A phenylalanine on one of the target's strands was the landmark of this site, lying among other hydrophobic side chains with acidic loops nearby. The target was a Fusobacterium protein containing a peptidase S24/S26A/S26B/S26C domain, possibly represented here by a single domain, and the binder was a 112-residue nanobody (VHH). All structures and binding effects below came from calculation, not from experiment.

Target sequence: MDYKKQNTKLRSNLYIKYKKIPLYKRISAGYGACIDEIEDFITVPSVKEFCGDIFAITVYGDSMEDNIPDGSVVFIRRADYVAENKIGAFLINGEIFLKRVSFKENGNLLLKSDNKCYKDIEIKESDDFKTVGIYIGIFEQIEK

Starting nanobody: EVQLVESGGGLVQAGGSLRLSCVASGITLSEFQTAWYRQPPGNERDWVATILKGSPFYADSVKGRFTVSRDNAKNTLYLQMNSLEPEDTATYYCWDRDEDIWGQGTLVTVSS

Folding the sequences together gives this model.
Amino acid sequence: MDYKKQNTKLRSNLYIKYKKIPLYKRISAGYGACIDEIEDFITVPSVKEFCGDIFAITVYGDSMEDNIPDGSVVFIRRADYVAENKIGAFLINGEIFLKRVSFKENGNLLLKSDNKCYKDIEIKESDDFKTVGIYIGIFEQIEK
Amino acid sequence: EVQLVESGGGLVQAGGSLRLSCVASGITLSEFQTAWYRQPPGNERDWVATILKGSPFYADSVKGRFTVSRDNAKNTLYLQMNSLEPEDTATYYCWDRDEDIWGQGTLVTVSS
């Protein structure tokens, strides 16, 4: 009984491991933007929520409001697949978009903005398209 | 001459796995969109999984259990089906968007 409680706490308090998540310049939530350059790194605890191949990007625009406000820093886990009703990052014609995954009754993909003022996107044969990753959360900064 | 041929169906116990293949002949599989559908006995054809511009997507009923993939050198679309359930019993069809053609289907039966 006692050995479990003591061992669990001792080492984690002394040696907190951190990882650095690259922050890219920005992406537009309503209009596409290029991911081209690492602007900074965000240091986070090396915990389960940050496992995998993760990057961060600053959102520009209001297409995913109210869930993801303009100016938010968001975390994306790289992946080739995003489940229905989840928000993903998609490369469309050279630009990165945050969109919620939906499907028409026939199974065709619809990429939706959470702000309903924006039109749904249906990928056309002429488009370049690639799944970049899964939205996993917003980086919340402490107020100064 | 232009056709899609599915294979790999059969009888399998619940919890088992099967890999379906769809070989295209007379055409190259669409680089835009190819997909798997299934028709359960006495029911309408339902969407299962899609590859759209190389990105996979799945119906909610099969996510985490099925994997769609393709091998362009073999002109073949695959569906790896794991953790099969009796509800997965259906004739499985592949579909090519450019030609708007279907295969003949391959029957999958999952026994409880």

Numbering ran sequentially along each chain and followed no antibody scheme. The phenylalanine was target F129, and the nanobody's CDR2 lay across it. CDR1 reached the target loop from I123 to E125, with CDR3 close by, while framework residues met the region around target N106 and G107. Each round made one replacement in the incumbent, meaning the best design up to that point.

## Round 1: position 57

Replacing F with I at position 57 gave a much lower predicted affinity. In the starting design, this CDR2 ring rested against target F103, L109 and F129. The variant could not be placed reliably, so its contacts were unknown. Isoleucine is hydrophobic too, but being shorter and branched, it probably could not cover the same surface.

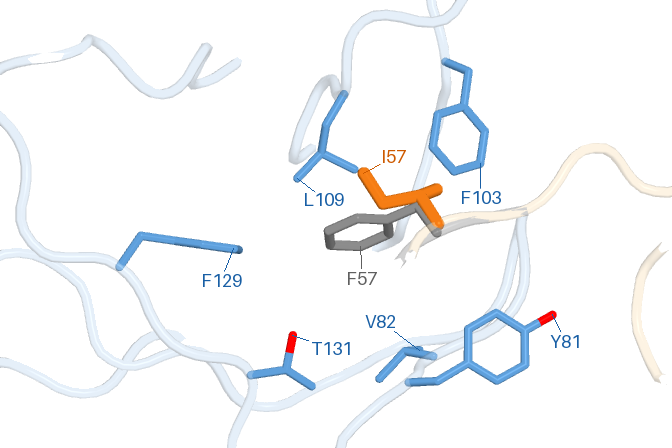
F to I at position 57, overlaid on the earlier pose near target F103, L109 and F129, with the old side chain gray, the new one orange and target residues blue. These views use one predicted model apiece and draw its polar contacts as dashes; some don't hold up in repeat predictions, and the text doesn't count them.

## Round 2: position 53

With K to Y at position 53, predicted affinity fell steeply. The CDR2 lysine had hydrogen-bonded to the backbone of target E125 and D127 while leaning on E125 and F129. No trustworthy binding mode emerged for the variant. A rigid, neutral ring seemed a poor substitute for a flexible positive side chain beside an acidic loop.

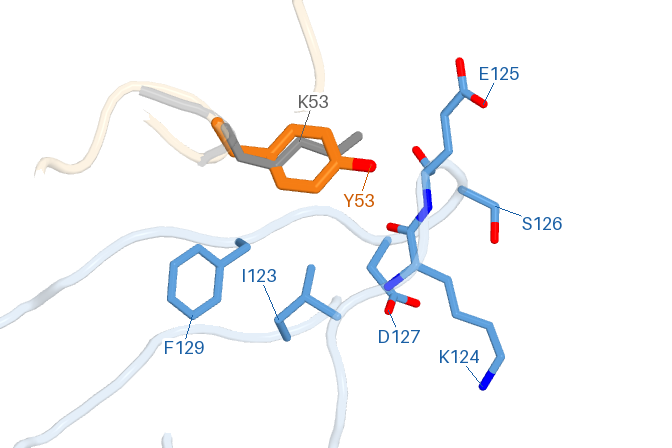
K to Y at position 53, overlaid on the earlier pose beside target E125, D127 and F129.

## Round 3: position 52

L to W at position 52 left the predicted affinity far lower. The leucine, also in CDR2, had nestled against target L109, I123 and F129. The tryptophan variant's position on the target was uncertain, but a plausible reading was that its large indole did not fit a space suited to leucine.

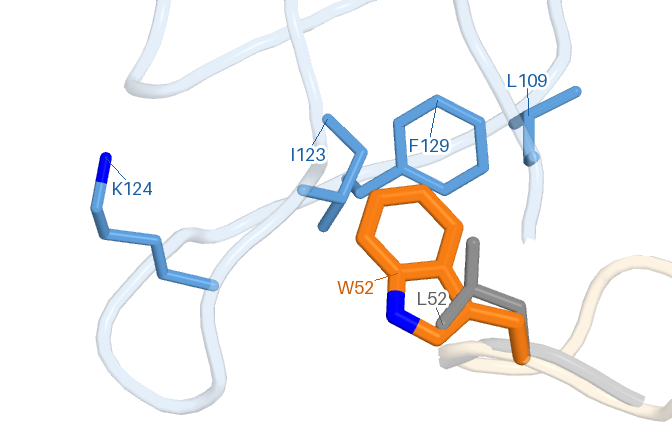
L to W at position 52, overlaid on the earlier pose among target L109, I123 and F129.

## Round 4: position 50

Predicted affinity was lower after T to N at position 50. This CDR2 threonine had only grazed target G107, whereas asparagine made a hydrogen bond to that residue's backbone. The contacts did not explain the loss, although an amide can cost more to strip of water than one new bond repays.

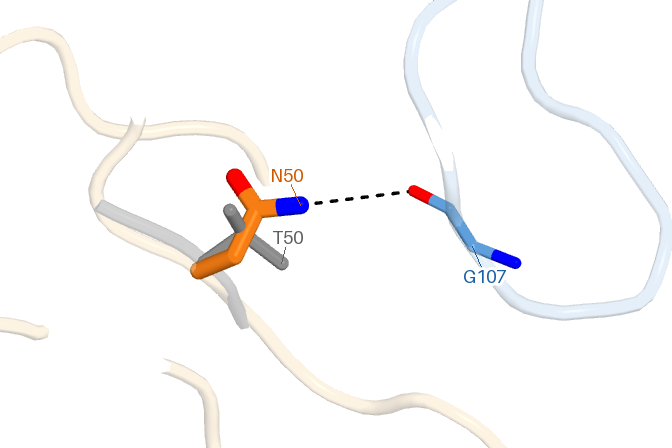
T to N at position 50, next to target G107.

## Round 5: position 58

Y to I at position 58 produced a large drop in predicted affinity. Both the old and new CDR2 side chains touched target Y81, but the interface shifted elsewhere. Binder F57 picked up target F90 and V101, and binder K63 met target A83. Binder Q33 lost its hydrogen bond to target N108, and binder D60 no longer sat close to the like charge of target E84. The tyrosine may have helped set the angle at which the nanobody lay.

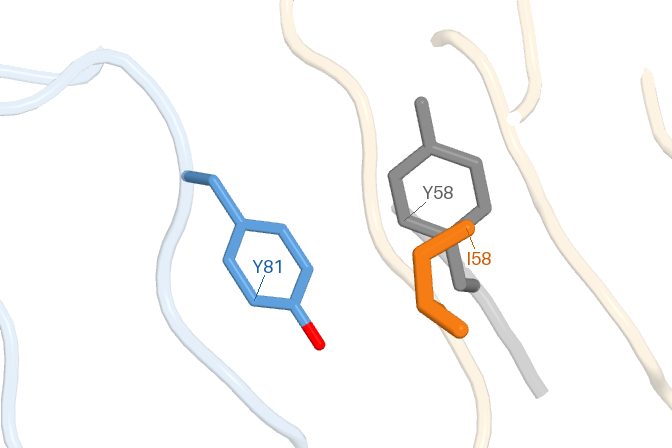
Y to I at position 58, against target Y81.

## Round 6: position 57

For F to Y at position 57, the predicted affinity was far below the incumbent's. Only a hydroxyl had been added to the ring that met target F103, L109 and F129, yet the complex could no longer be modelled with confidence. Taken with the isoleucine result, this suggested a snug hydrophobic site, sensitive to both shape and polarity.

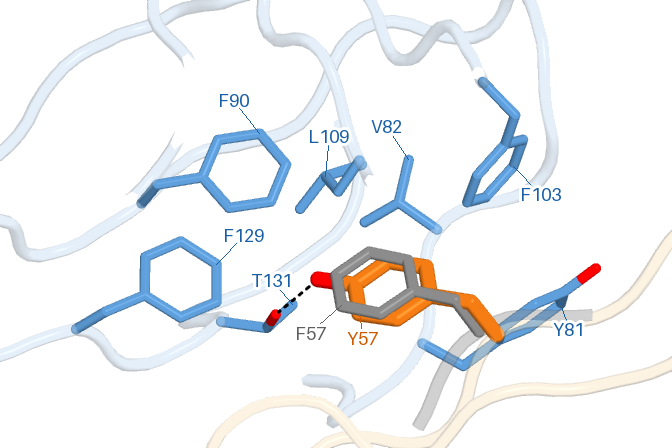
F to Y at position 57, with target F90, F103, L109 and F129 around it.

## Round 7: position 98

D to N at position 98 gave a higher predicted affinity, and this variant became the incumbent. The CDR3 aspartate had sat close to target E125, putting negative charge beside negative charge. Asparagine, nearly the same size but neutral, hydrogen-bonded to E125 instead. Relief of repulsion, the new bond or both could have accounted for the gain.

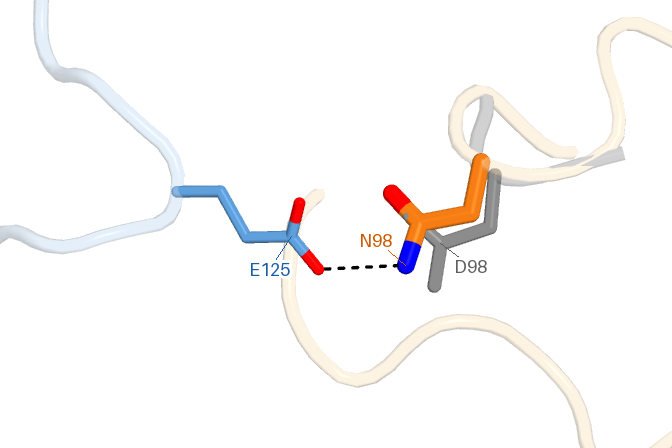
D to N at position 98, facing target E125.

## Round 8: position 53

Tried on the new incumbent, K to Y at position 53 again made the predicted affinity much lower. Lysine had still been bonding to the backbone of target E125 and D127, and the tyrosine variant again lacked a dependable placement. Neutralizing binder position 98 had evidently not made the lysine dispensable.

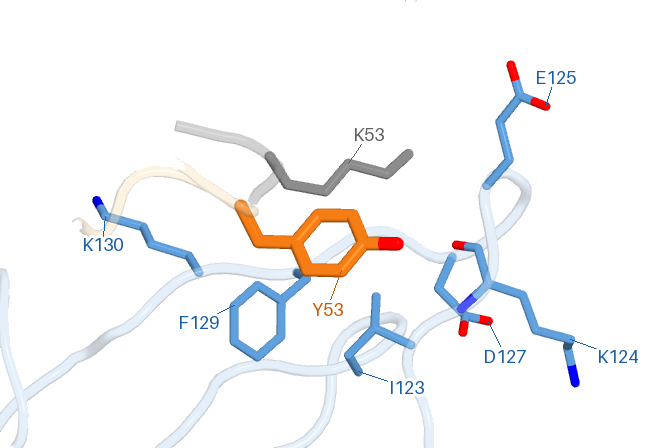
K to Y at position 53, overlaid on the earlier pose near target E125, D127, F129 and K130.

## Round 9: position 55

The replacement of S with D at position 55 lowered the predicted affinity. The CDR2 serine had touched target F129 and hydrogen-bonded to both the backbone and the side chain of target T131. Aspartate kept those bonds, pressed against T131 and added a salt bridge to target K130, but gave up the F129 contact. That loss, or the cost of desolvating a larger, charged group, may have outweighed the salt bridge.

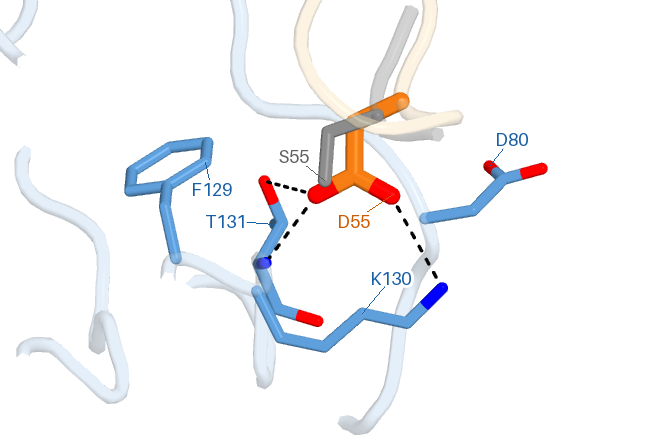
S to D at position 55, beside target F129, K130 and T131.

## Round 10: position 32

F to Y at position 32 also came out with a lower predicted affinity. The CDR1 phenylalanine had lain along target I123, K124 and E125. Tyrosine retained those contacts and added a hydrogen bond to the I123 backbone, while binder K53 stopped resting against E125. Accommodating the polar hydroxyl may have disturbed the fit around this loop.

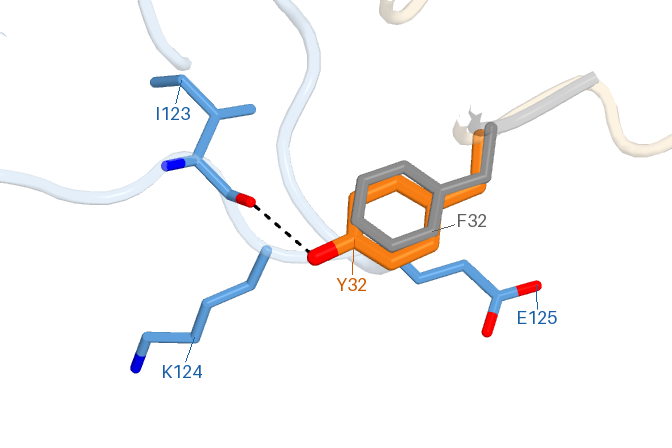
F to Y at position 32, along target I123, K124 and E125.

## Round 11: position 55

Predicted affinity dropped sharply with S to Q at position 55. Serine's short reach had suited hydrogen bonding to target T131 right beside F129, and no convincing arrangement of the glutamine variant was found. Since aspartate had also lost ground, and the longer glutamine lost more, room at this position was probably limited.

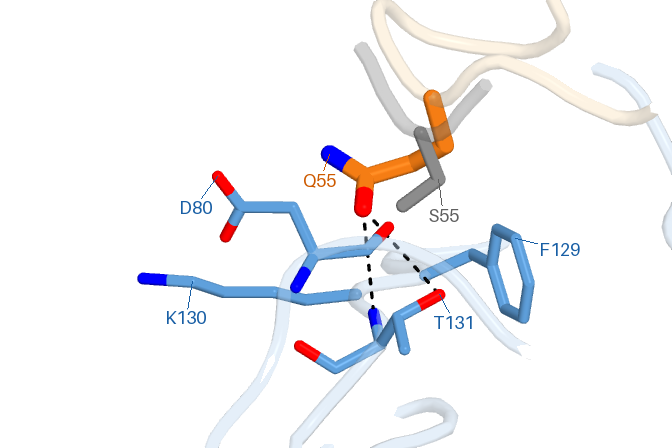
S to Q at position 55, near target F129, K130 and T131.

## Round 12: position 56

After P to L at position 56, the predicted affinity was much lower. The CDR2 proline had simply rested on target D80. Leucine touched target D80 and Y81, and its backbone hydrogen-bonded to the backbone of target D80 and V82. Binder W47 gained target E84, and binder F57 gained target V82 and V101.

Several existing contacts disappeared, however: binder Q33 with target N108, binder W47 with target G107, and the packing of binder K53 against target E125. Proline restricts the backbone, so removing it may have let CDR2 settle differently at the expense of the wider interface.

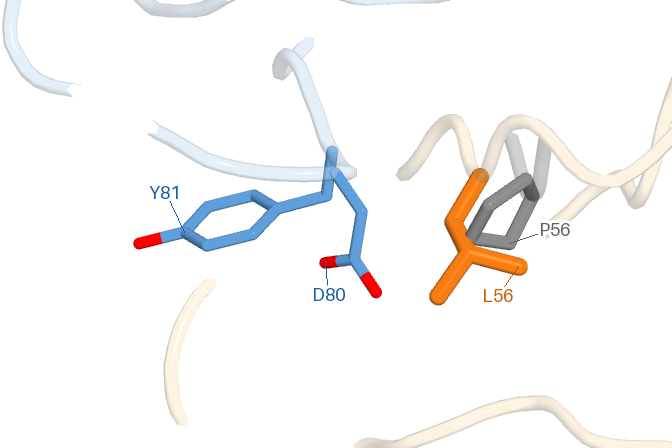
P to L at position 56, next to target D80 and Y81.

## Round 13: position 56

P to N at position 56 likewise sent the predicted affinity far lower. Where proline had sat against target D80, asparagine offered a polar group, but the modelled complex was too uncertain to read. Similar losses with a hydrophobic and a polar replacement pointed toward proline's hold on loop shape as the missing property.

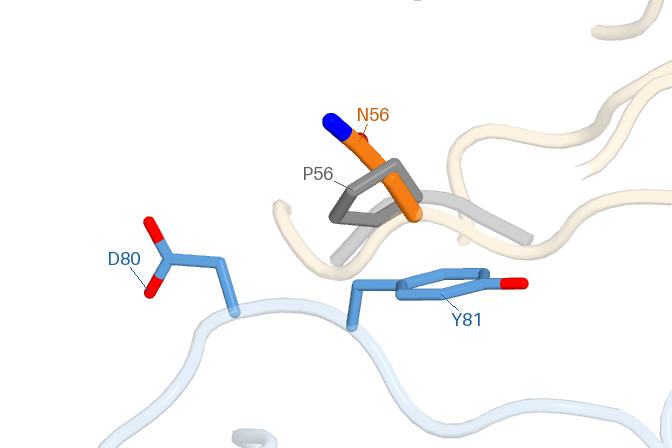
P to N at position 56, next to target D80 and Y81.

## Round 14: position 32

Changing F to D at position 32 cut the predicted affinity severely. Of the ring's contacts with target I123, K124 and E125, aspartate kept only E125, and it brought a negative charge close to that glutamate. Lost packing and repulsion probably acted together, which fitted the smaller penalty for tyrosine, where the ring had survived.

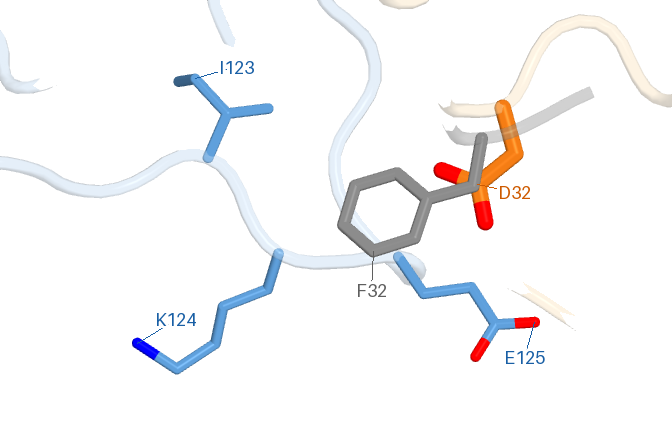
D in place of F at position 32, beside target I123, K124 and E125.

## Round 15: position 53

K to P at position 53 resulted in a far lower predicted affinity. Proline had neither the reach nor the donor group to reproduce lysine's side-chain bonding with the target loop at E125 and D127, and it could also have bent CDR2. With the variant's placement in doubt, these explanations could not be separated.

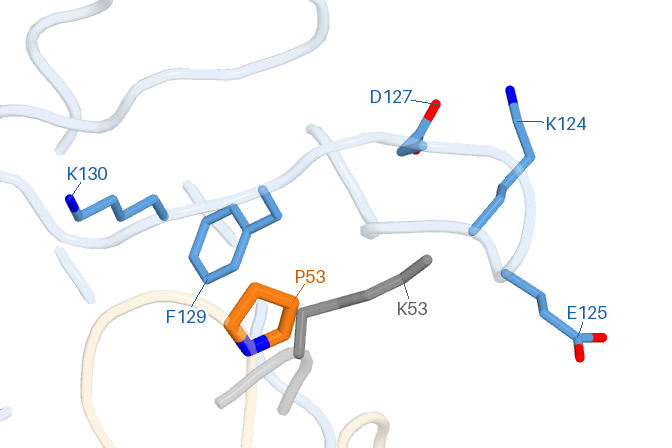
K to P at position 53, overlaid on the earlier pose near target E125, D127 and F129.

## Round 16: position 57

Much lower predicted affinity followed F to M at position 57. In the incumbent, the ring contacted target F90 as well as F103, L109 and F129. Methionine is hydrophobic and adaptable, yet it yielded no reliable complex. Together with isoleucine and tyrosine, it suggested that this cluster preferred a flat, wholly nonpolar ring.

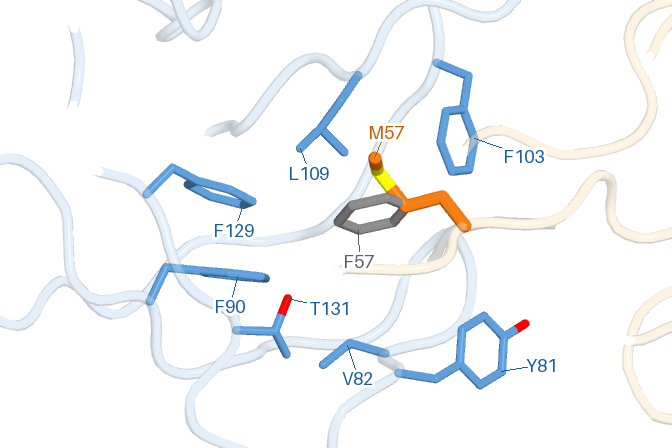
F to M at position 57, overlaid on the earlier pose among target F90, F103, L109 and F129.

## Round 17: position 53

With K to M at position 53, the predicted affinity was again far lower. Methionine resembles lysine's hydrocarbon stem, which could have served against target F129, but lacks the charged tip for bonding to the backbone of target E125 and D127. Its binding mode was unresolved. Still, tyrosine, proline and methionine all removed that amino group, making its loss the likeliest shared cause.

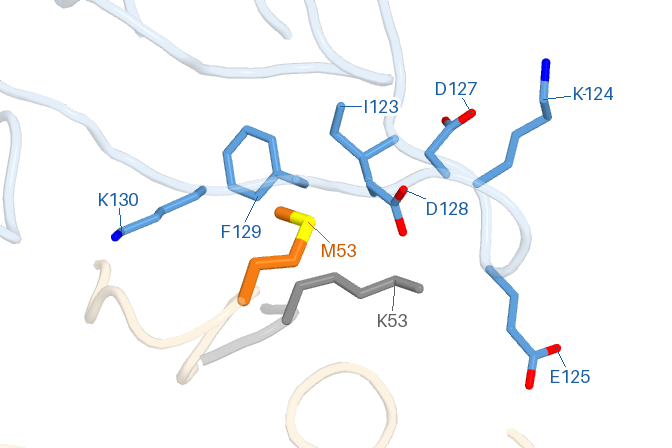
K to M at position 53, overlaid on the earlier pose beside target E125, D127 and F129.

## Round 18: position 98

N to L at position 98 raised the predicted affinity, and the variant took over as incumbent. Asparagine's hydrogen bond to target E125 gave way to a leucine resting against the same residue. Glutamate has nonpolar carbons behind its charged end, and covering those may have been worth more than a bond competing with water. The order of aspartate, asparagine and leucine suggested that removing the charge helped, and that the hydrogen bond was not needed.

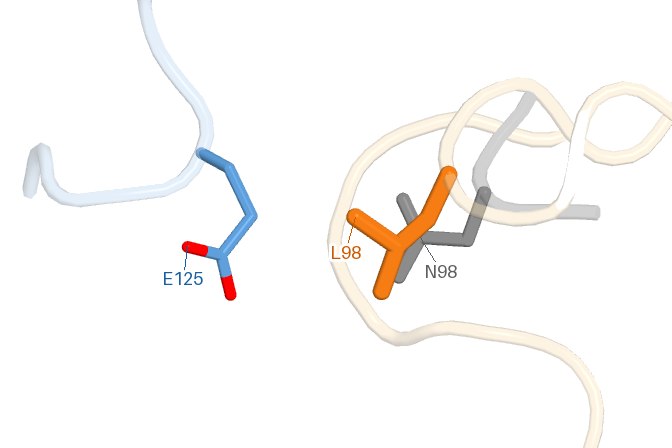
N to L at position 98, against target E125.

## What the target favored

The best design overall came from round 18. It differed from the start only by D to L at position 98, reached through asparagine. Its interface was modelled with confidence, and its predicted affinity was much higher than the starting nanobody's.

Final nanobody: EVQLVESGGGLVQAGGSLRLSCVASGITLSEFQTAWYRQPPGNERDWVATILKGSPFYADSVKGRFTVSRDNAKNTLYLQMNSLEPEDTATYYCWDRLEDIWGQGTLVTVSS

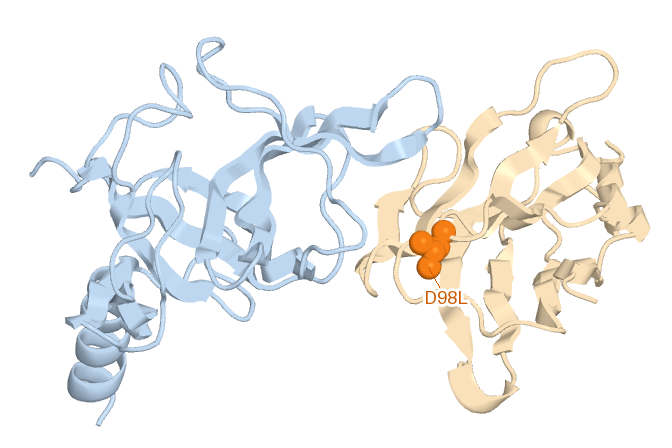
The whole final complex, with the target pale blue, the binder pale orange and the side chain that differs from the start shown as orange spheres.

The predictions favored a closely fitted CDR2 over the target's hydrophobic patch: phenylalanine at binder position 57 against F90, F103, L109 and F129, and leucine at 52 against L109, I123 and F129. Around that core they favored a small serine at 55 for target T131, a proline at 56 that presumably held the loop's shape, and tyrosine at 58 against target Y81. Threonine was preferred to asparagine at 50.

The target loop around E125 was best served by lysine at binder position 53, bonding to its backbone, with nonpolar cover from phenylalanine at 32 and leucine at 98. Binder Q33, Y37 and W47 supplied further contacts around target N106 to N108, but were never replaced, so their weight remained untested. The same was true of binder D60, which still lay near the like charge of target E84.

The predictions argued against acidic side chains near target E125, extra bulk at binder positions 52 and 55, hydroxyls on the rings at 32 and 57, and removal of K53 or P56. They also gave little reason to chase polar contacts for their own sake, since new hydrogen bonds or a salt bridge at positions 32, 50, 55 and 56 all came with lower predicted affinity.